Changing a nanobody against a YCII-related protein

The target is a YCII-related domain-containing protein from Siphonobacter, possibly a single domain of it.

Target sequence: MQYYIQAYDFTDENALIRRMQARPAHLQRMRELKQAGHFIMGGAILSDAGAMIGSVIIMDFPEEFMLMKWLETEPYLLEKVWDRIEIKPFRQAEV

Starting nanobody, numbered sequentially along the chain: QVQLVESGGGLVQAGGSLRLSCAVSGRISSRSLMGWFRQAPGKEREFVATILSLSDLTLYADSVKGRFTISRDTAKNMVFLQMNSLKIEDTALYYCAVLPDIRTFRWYDESDYKYWGQGTQVTVSS

Modelled complex:
Amino acid sequence: MQYYIQAYDFTDENALIRRMQARPAHLQRMRELKQAGHFIMGGAILSDAGAMIGSVIIMDFPEEFMLMKWLETEPYLLEKVWDRIEIKPFRQAEV
Amino acid sequence: QVQLVESGGGLVQAGGSLRLSCAVSGRISSRSLMGWFRQAPGKEREFVATILSLSDLTLYADSVKGRFTISRDTAKNMVFLQMNSLKIEDTALYYCAVLPDIRTFRWYDESDYKYWGQGTQVTVSS
Repeated sequence: MQYYIQAYDFTDENALIRRMQARPAHLQRMRELKQAGHFIMGGAILSDAGAMIGSVIIMDFPEEFMLMKWLETEPYLLEKVWDRIEIKPFRQAEV
Repeated sequence: QVQLVESGGGLVQAGGSLRLSCAVSGRISSRSLMGWFRQAPGKEREFVATILSLSDLTLYADSVKGRFTISRDTAKNMVFLQMNSLKIEDTALYYCAVLPDIRTFRWYDESDYKYWGQGTQVTVSS
């Protein structure tokens, strides 16, 4: 099952600093998930001024518990980067 | 119907420890967050800690991180809050709460938690 994850960051004055500090670990985790065939695509949501303000991620997990295990180690959750989080079933269009 | 019953509150001296328990009756989703909130006299209710039902994801308010530990016993349908190095500021009514499904949520926001216990009082004295 594919999953759509969309999150927006906290908006306090230190929010971007927290994202940038956690980002190396986040990208490393995404590379590991990509090698395992789970990370499909993702990236930062940008403000009109080009600042990172959120994330979009498409994941593919055969079992729901694997999605939950990913969340256990997600640096953007653990370091309080993501504020509002949306997780939905997803079907990629064939084009 | 989901019902939550907290226990383990009481009077404790500053620097002491206390363990809260929450018994969950009824059916909850594996995608739920089980959390603790607290309300001090004259203050708004605030987030303390939460744990994902299906995994070991734990999240804490900054004010309790390193001192409090949330855990669960899925076989007994229970969640626990171990409180160490207690401070006078930790005096509050402590509530267990459930966020039923992590679809669209803020893990710390009480308005996303739909089921609530009646609370257990923790009083920290000098």

None of these binders has been made or tested, and all structures and binding effects are predictions.

The starting nanobody serves as the reference for the first design, R31->V in CDR1. R31 lies against target E64 and M68 and forms a salt bridge with E64. The predicted effect is strongly negative. The variant cannot be placed reliably on the target, perhaps because a short, uncharged valine can neither reach the helix nor pair with its glutamate.

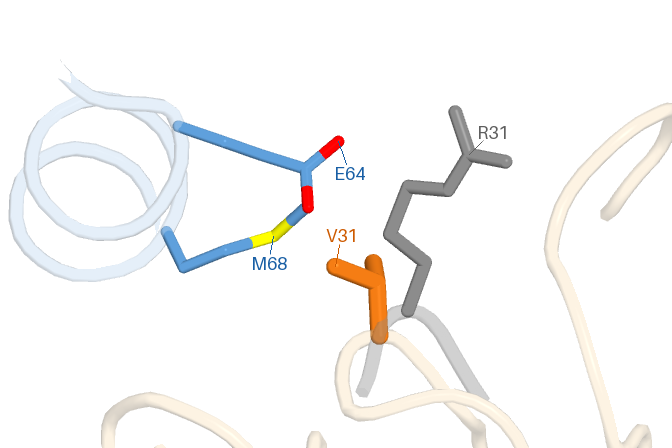
R31->V is laid onto the reference pose near target E64 and M68, with the old side chain gray, the new one orange and target residues blue. The close-ups each come from a single predicted structure, whose polar contacts are dashed; the discussion ignores those that don't recur across predictions.

In CDR2, S55 touches target M68 and hydrogen bonds to its backbone. S55->K is predicted to destabilize the complex greatly. The lysine only grazes target E72, and binder D56, L57 and L59 lose contacts with E72, L71 and L78. A long side chain here seems to dislodge the loop, despite a charge that might suit E72.

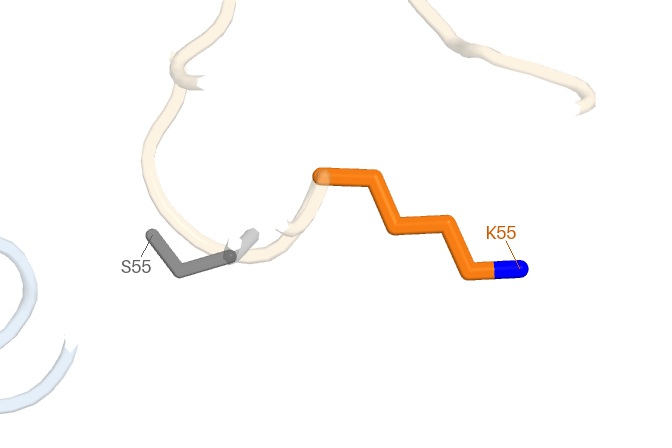
S55->K is shown with the old binder laid onto the new pose.

Y108->H alters a CDR3 residue that rests on target F10 and D83 and hydrogen bonds to D83. Predicted binding is improved, and this design becomes the reference. Histidine keeps the F10 contact and the hydrogen bond, while binder W107 gains a hydrogen bond to the backbone of target W82. Binder S55 loses its bond to M68 but now touches E72. The smaller ring may let CDR3 settle more closely.

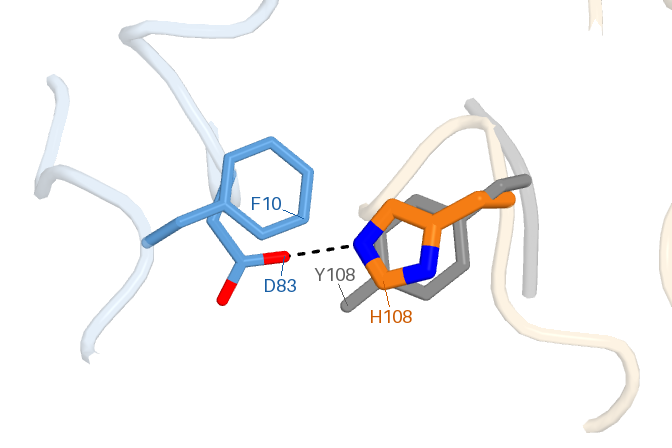
Y108->H is shown beside target F10 and D83.

Its neighbor W107 sits against target F10 and K80, besides bonding to the W82 backbone. The change W107->I is predicted to be very harmful. No dependable binding pose emerges. Isoleucine is hydrophobic but lacks a flat ring and a hydrogen bond donor, so greasiness alone is probably not enough here.

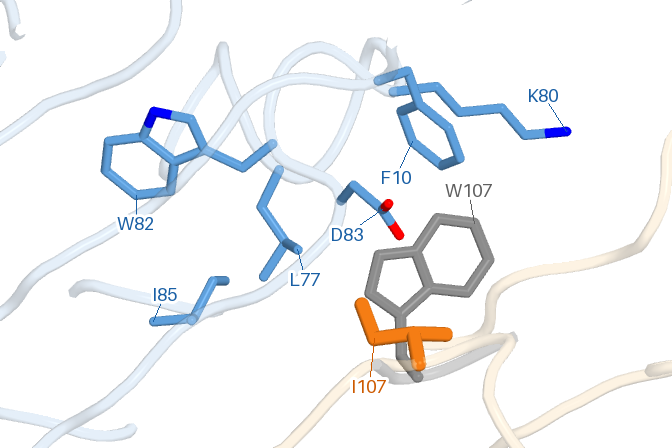
W107->I is shown among target F10, L77, K80, W82, D83 and I85.

F105, also in CDR3, pairs backbone to backbone with target I85 and lays its ring on that residue. With F105->Q, predicted binding is sharply reduced. The position of the nanobody becomes uncertain. Glutamine could make the same backbone bond, which suggests that the ring helps hold the loop against the target strand.

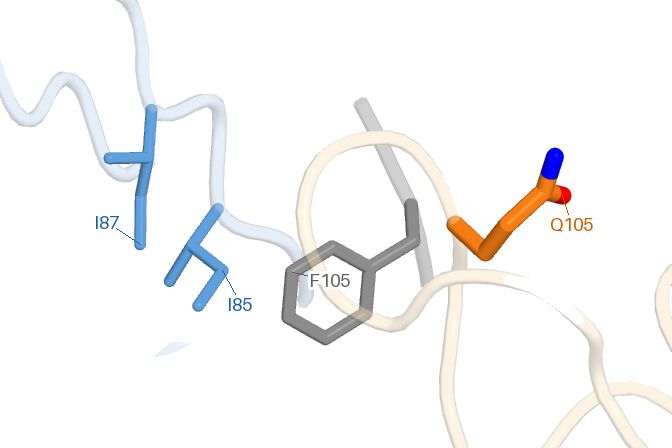
F105->Q is shown with target I85 and I87.

The next design, S53->W, changes a CDR2 residue that has no lasting contact with the target. It is predicted to stabilize the complex and is carried forward, so the reference now holds H108 and W53. The tryptophan makes no lasting contact either, leaving the gain unexplained by the interface. An effect on loop shape is one possibility.

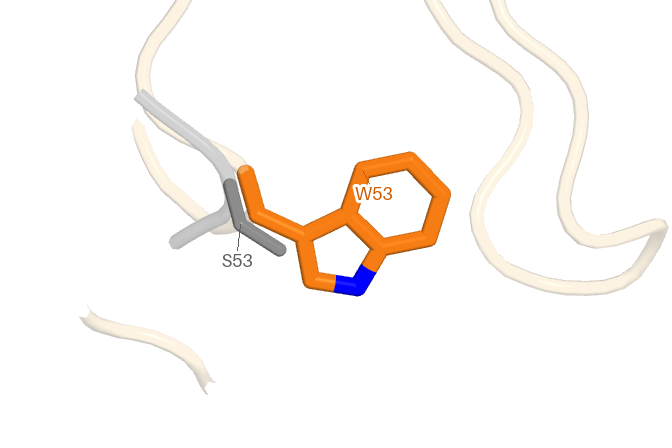
S53->W is shown with no target residue near enough to draw.

W107->Y replaces the tryptophan that meets target F10, K80 and the W82 backbone with another aromatic residue. Predicted binding is essentially unchanged, and the reference keeps W107. Tyrosine lightly brushes target F10, L77, K80, W82 and I85, while binder Y60 loses its backbone hydrogen bond to K80. Set beside the isoleucine result, this suggests that an aromatic ring with a polar group is what the site needs.

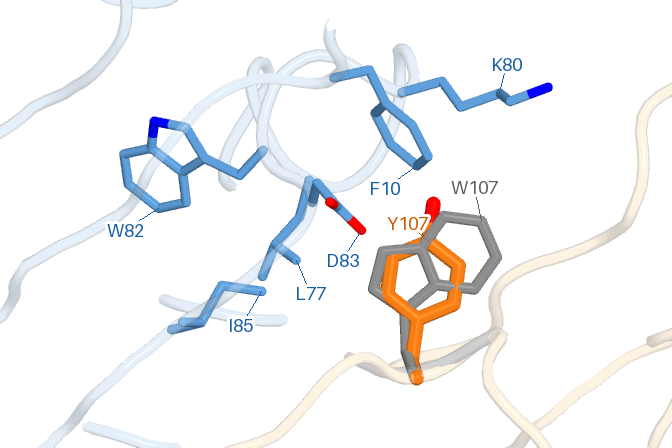
W107->Y is shown among target F10, L77, K80, W82, D83 and I85.

R103 in CDR3 meets the target through a hydrogen bond between its backbone and that of I87. R103->G is predicted to be harmless, though it offers no gain and is not kept. Glycine makes the same bond, so the arginine side chain appears dispensable.

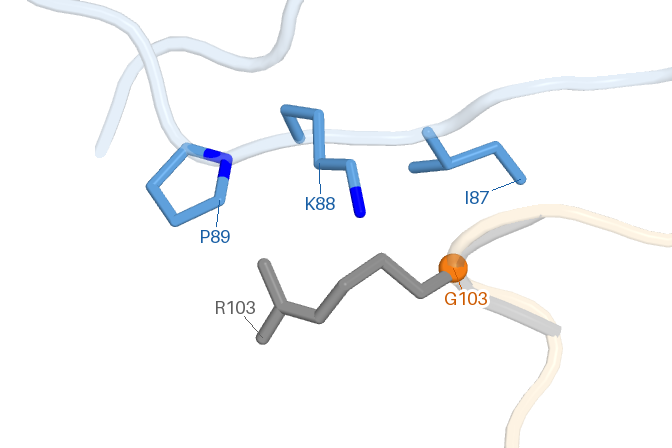
R103->G is shown near target I87, K88 and P89.

T104->Y enlarges a CDR3 residue that only skims R84, I85 and E86 on the target strand. The predicted effect is negative. Tyrosine hydrogen bonds to R84 and lies against R84 and E86. Farther away, binder L54 picks up target F65 and M68, and binder L59 loses target L77. The added contacts do not explain the decline, although the bulky ring may shift how the nanobody sits.

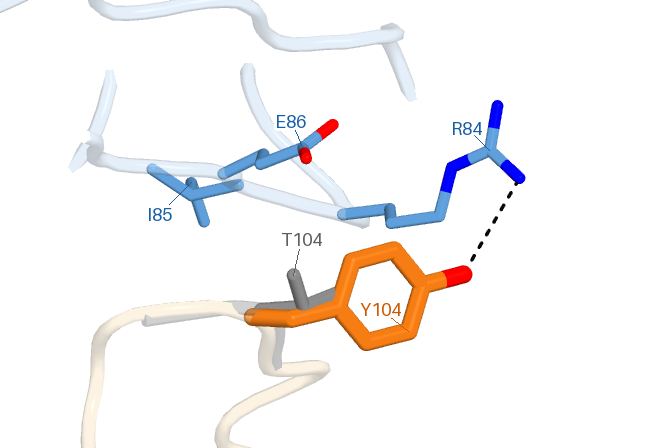
T104->Y is shown beside target R84, I85 and E86.

I102 in CDR3 leans on target M68, and I102->A trims it to a methyl group. This change is predicted to be harmful. Alanine loses M68 and makes only faint contact with target I87, probably leaving a hydrophobic gap between helix and strand.

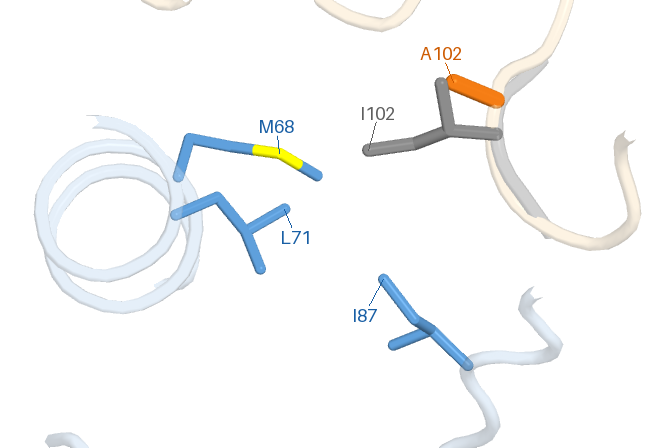
I102->A is shown with target M68, L71 and I87.

Target M68 is also the partner of L52 in CDR2. Predicted binding is greatly reduced by L52->F. The ring moves onto target L71, and although binder L54 gains target F65, D56 loses some contact with E72 and L59 leaves L77 and L78. Phenylalanine seems too large to fit without displacing its neighbors.

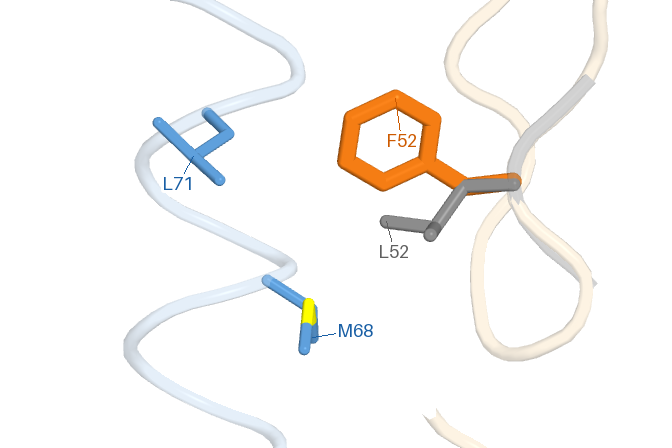
L52->F is shown next to target M68 and L71.

L52->R puts a positive charge in place of the same leucine on target M68. It is predicted to destabilize the complex severely. Arginine keeps M68 and forms a salt bridge with target E72, which also gains a hydrogen bond from binder S55. However, binder D56 loses all contact with E72, including its backbone hydrogen bond. Both larger residues at position 52 thus appear to disturb the seating of CDR2, and a new salt bridge does not compensate.

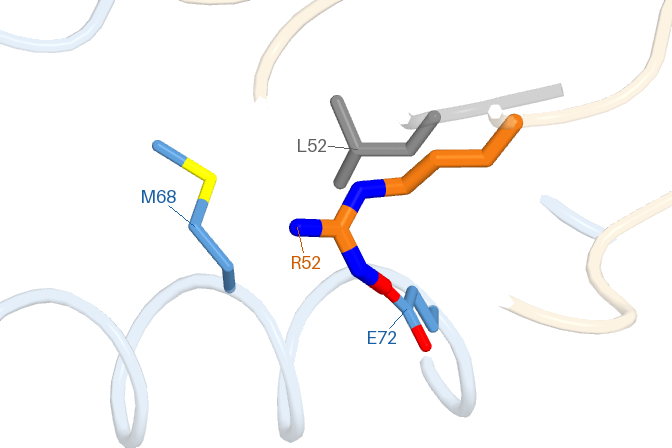
L52->R is shown next to target M68 and E72.

F105->G removes the ring that covers target I85 at the backbone pairing. The predicted effect is negative. Glycine holds no stable contact, and binder R31, L59 and W107 lose interactions with target E64, L77 and W82. Binder R103 finds new ones with target E64, M68 and I87. As the glutamine design suggested, the ring probably anchors CDR3, which rearranges without it.

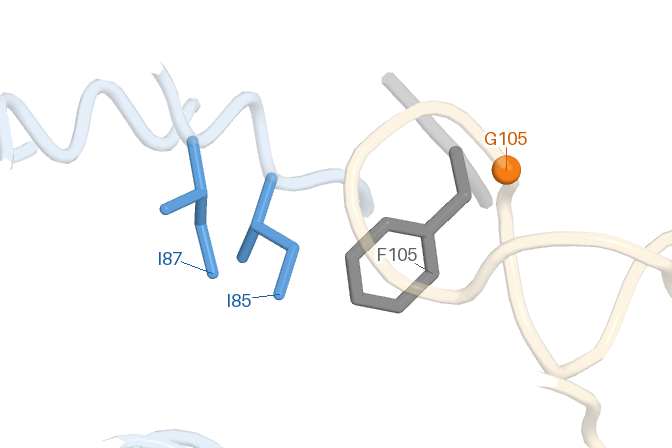
F105->G is shown with target I85 and I87.

Back in CDR1, R31->Y replaces the arginine that touches target E64 and forms a salt bridge with it. Predicted binding is reduced. Tyrosine lies against E64 and M68 but cannot supply the charge pair. It fares less badly than valine did in the starting nanobody, so both reach and positive charge likely count.

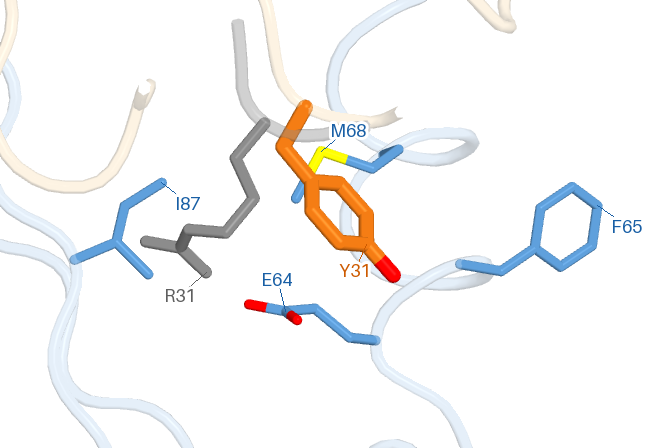
R31->Y is shown among target E64, F65, M68 and I87.

L57 in CDR2 nestles against target L71 and E72. L57->K is predicted to be harmful. The lysine contacts target L78 instead. Binder L52 moves from M68 to E72, L54 meets M68 and K69, D56 loses its backbone bond to E72, and R31 loses some contact with E64. The loop seems to slide along the helix without its hydrophobic hold on L71.

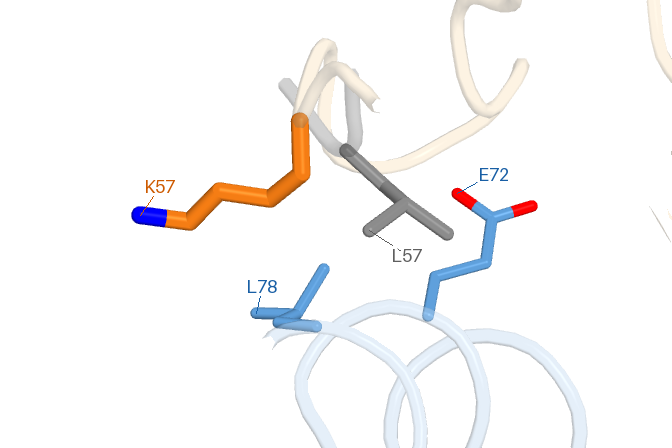
L57->K is shown near target E72 and L78, with the old binder laid onto the new pose.

L57->N swaps that leucine on target L71 and E72 for a polar residue of similar size. The predicted effect is strongly negative. No trustworthy arrangement of the complex is found. This leucine-rich patch of the target probably needs a nonpolar partner, which the carbon chain of lysine can imitate better than asparagine can.

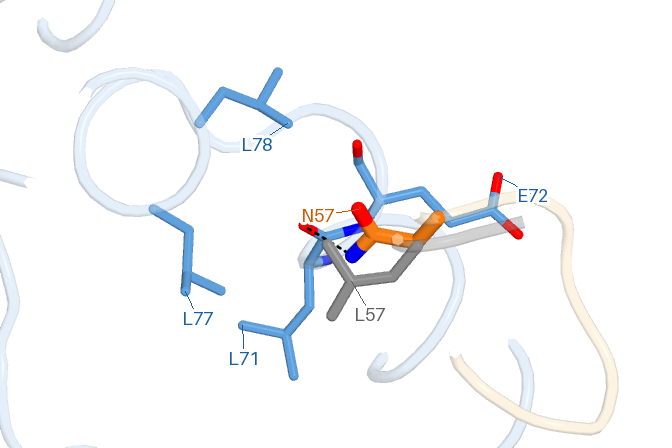
L57->N is shown among target L71, E72, L77 and L78.

L54 in CDR2 touched target F65 and M68 in the starting design, but has no persistent contact in the current reference. L54->G is predicted to be helpful, and it joins H108 and W53 in the new reference. Glycine merely grazes M68, so contacts do not account for the gain. Its flexible backbone may ease the turn of the loop.

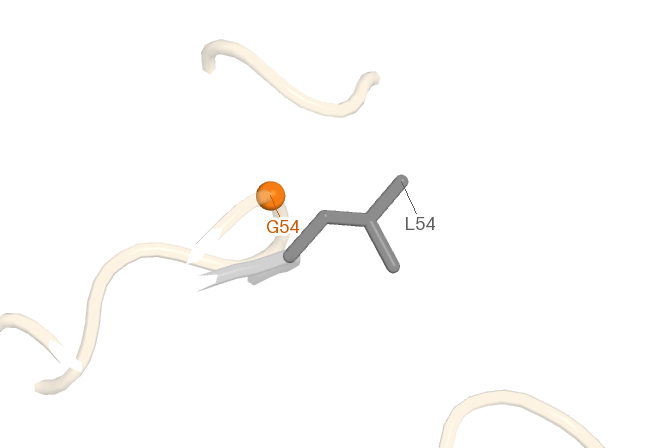
L54->G is shown with no target residue near enough to draw.

In this reference, R103 touches target K88 as well as pairing with the I87 backbone. R103->M is predicted to destabilize the complex. Methionine keeps the backbone bond and rests on I87 instead of K88. Since glycine was tolerated in the previous reference, lost charge is an unlikely explanation, and the contacts offer no clear alternative.

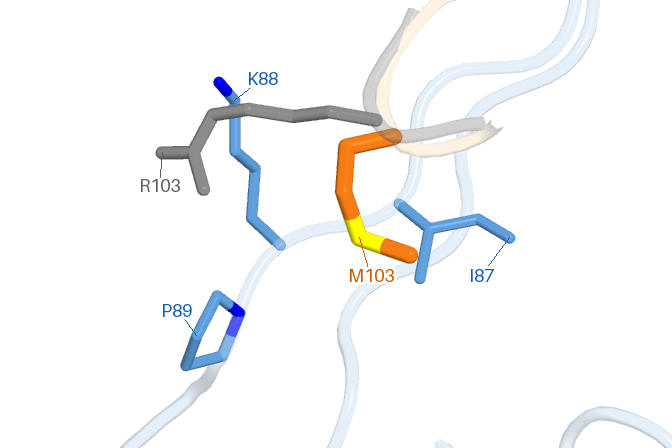
R103->M is shown near target I87, K88 and P89.

R106 in CDR3 lies along target D83 and R84, with a salt bridge to D83. After R106->S, predicted binding is about the same, and the reference stands. Serine hydrogen bonds to R84 and to both the side chain and backbone of D83, while binder D112 gains a salt bridge with R84. These polar contacts plausibly make up for the lost charge pair.

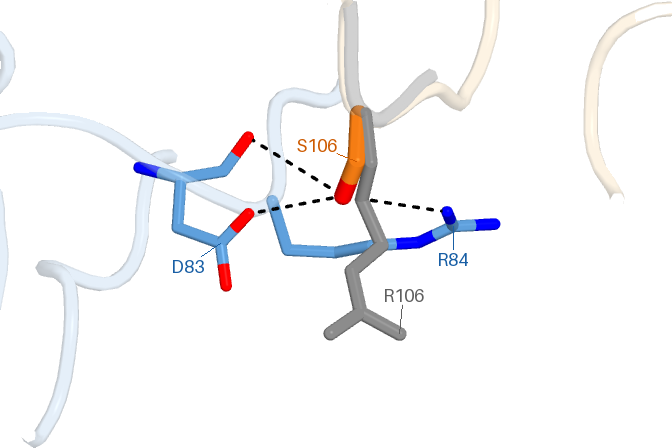
R106->S is shown beside target D83 and R84.

The best design combines Y108->H, S53->W and L54->G, and its predicted binding is greatly improved over the start, with a confidently modelled interface.

Its sequence is: QVQLVESGGGLVQAGGSLRLSCAVSGRISSRSLMGWFRQAPGKEREFVATILWGSDLTLYADSVKGRFTISRDTAKNMVFLQMNSLKIEDTALYYCAVLPDIRTFRWHDESDYKYWGQGTQVTVSS

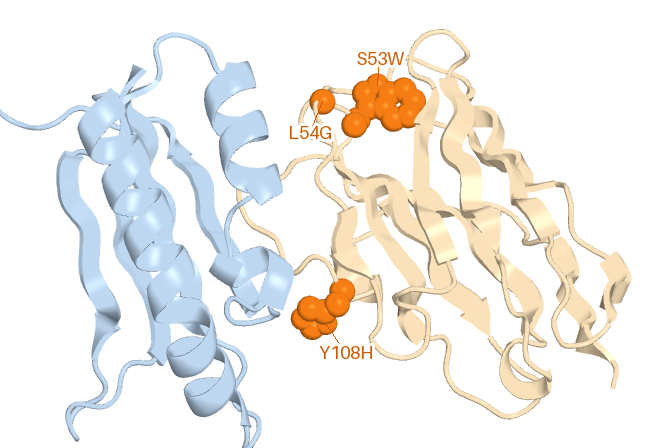
The whole final complex is shown with the target pale blue, the binder pale orange and the changed side chains as orange spheres.

On the helical face of this target, the predictions favor hydrophobic side chains of moderate size: binder L52 and I102 on target M68, and binder L57 on target L71. Binder R31 supplies a long, positive partner for target E64. CDR2 does best with a small residue at 55 and with the D56 backbone bonded to target E72. Binder L59 on target L78, and framework Y60 and D62 at target K80, complete this side, though none of them was varied.

Along the target strand, the predictions favor backbone pairing from binder positions 103 and 105 to I87 and I85, supported by the phenylalanine ring at 105. Position 107 suits tryptophan or tyrosine near target F10 and K80, and histidine is preferred to tyrosine at 108, beside target F10 and D83. Position 106 accepts arginine or serine, and 103 accepts arginine or glycine but fares worse with methionine. Tryptophan at 53 and glycine at 54 are favored despite making little or no contact.

The changes to avoid are larger side chains at binder positions 52, 55 and 104, polar ones at 57, a smaller one at 102, and loss of the charge at 31 or of the rings at 105 and 107. In these predictions, a new contact is seldom worth disturbing the ones already in place.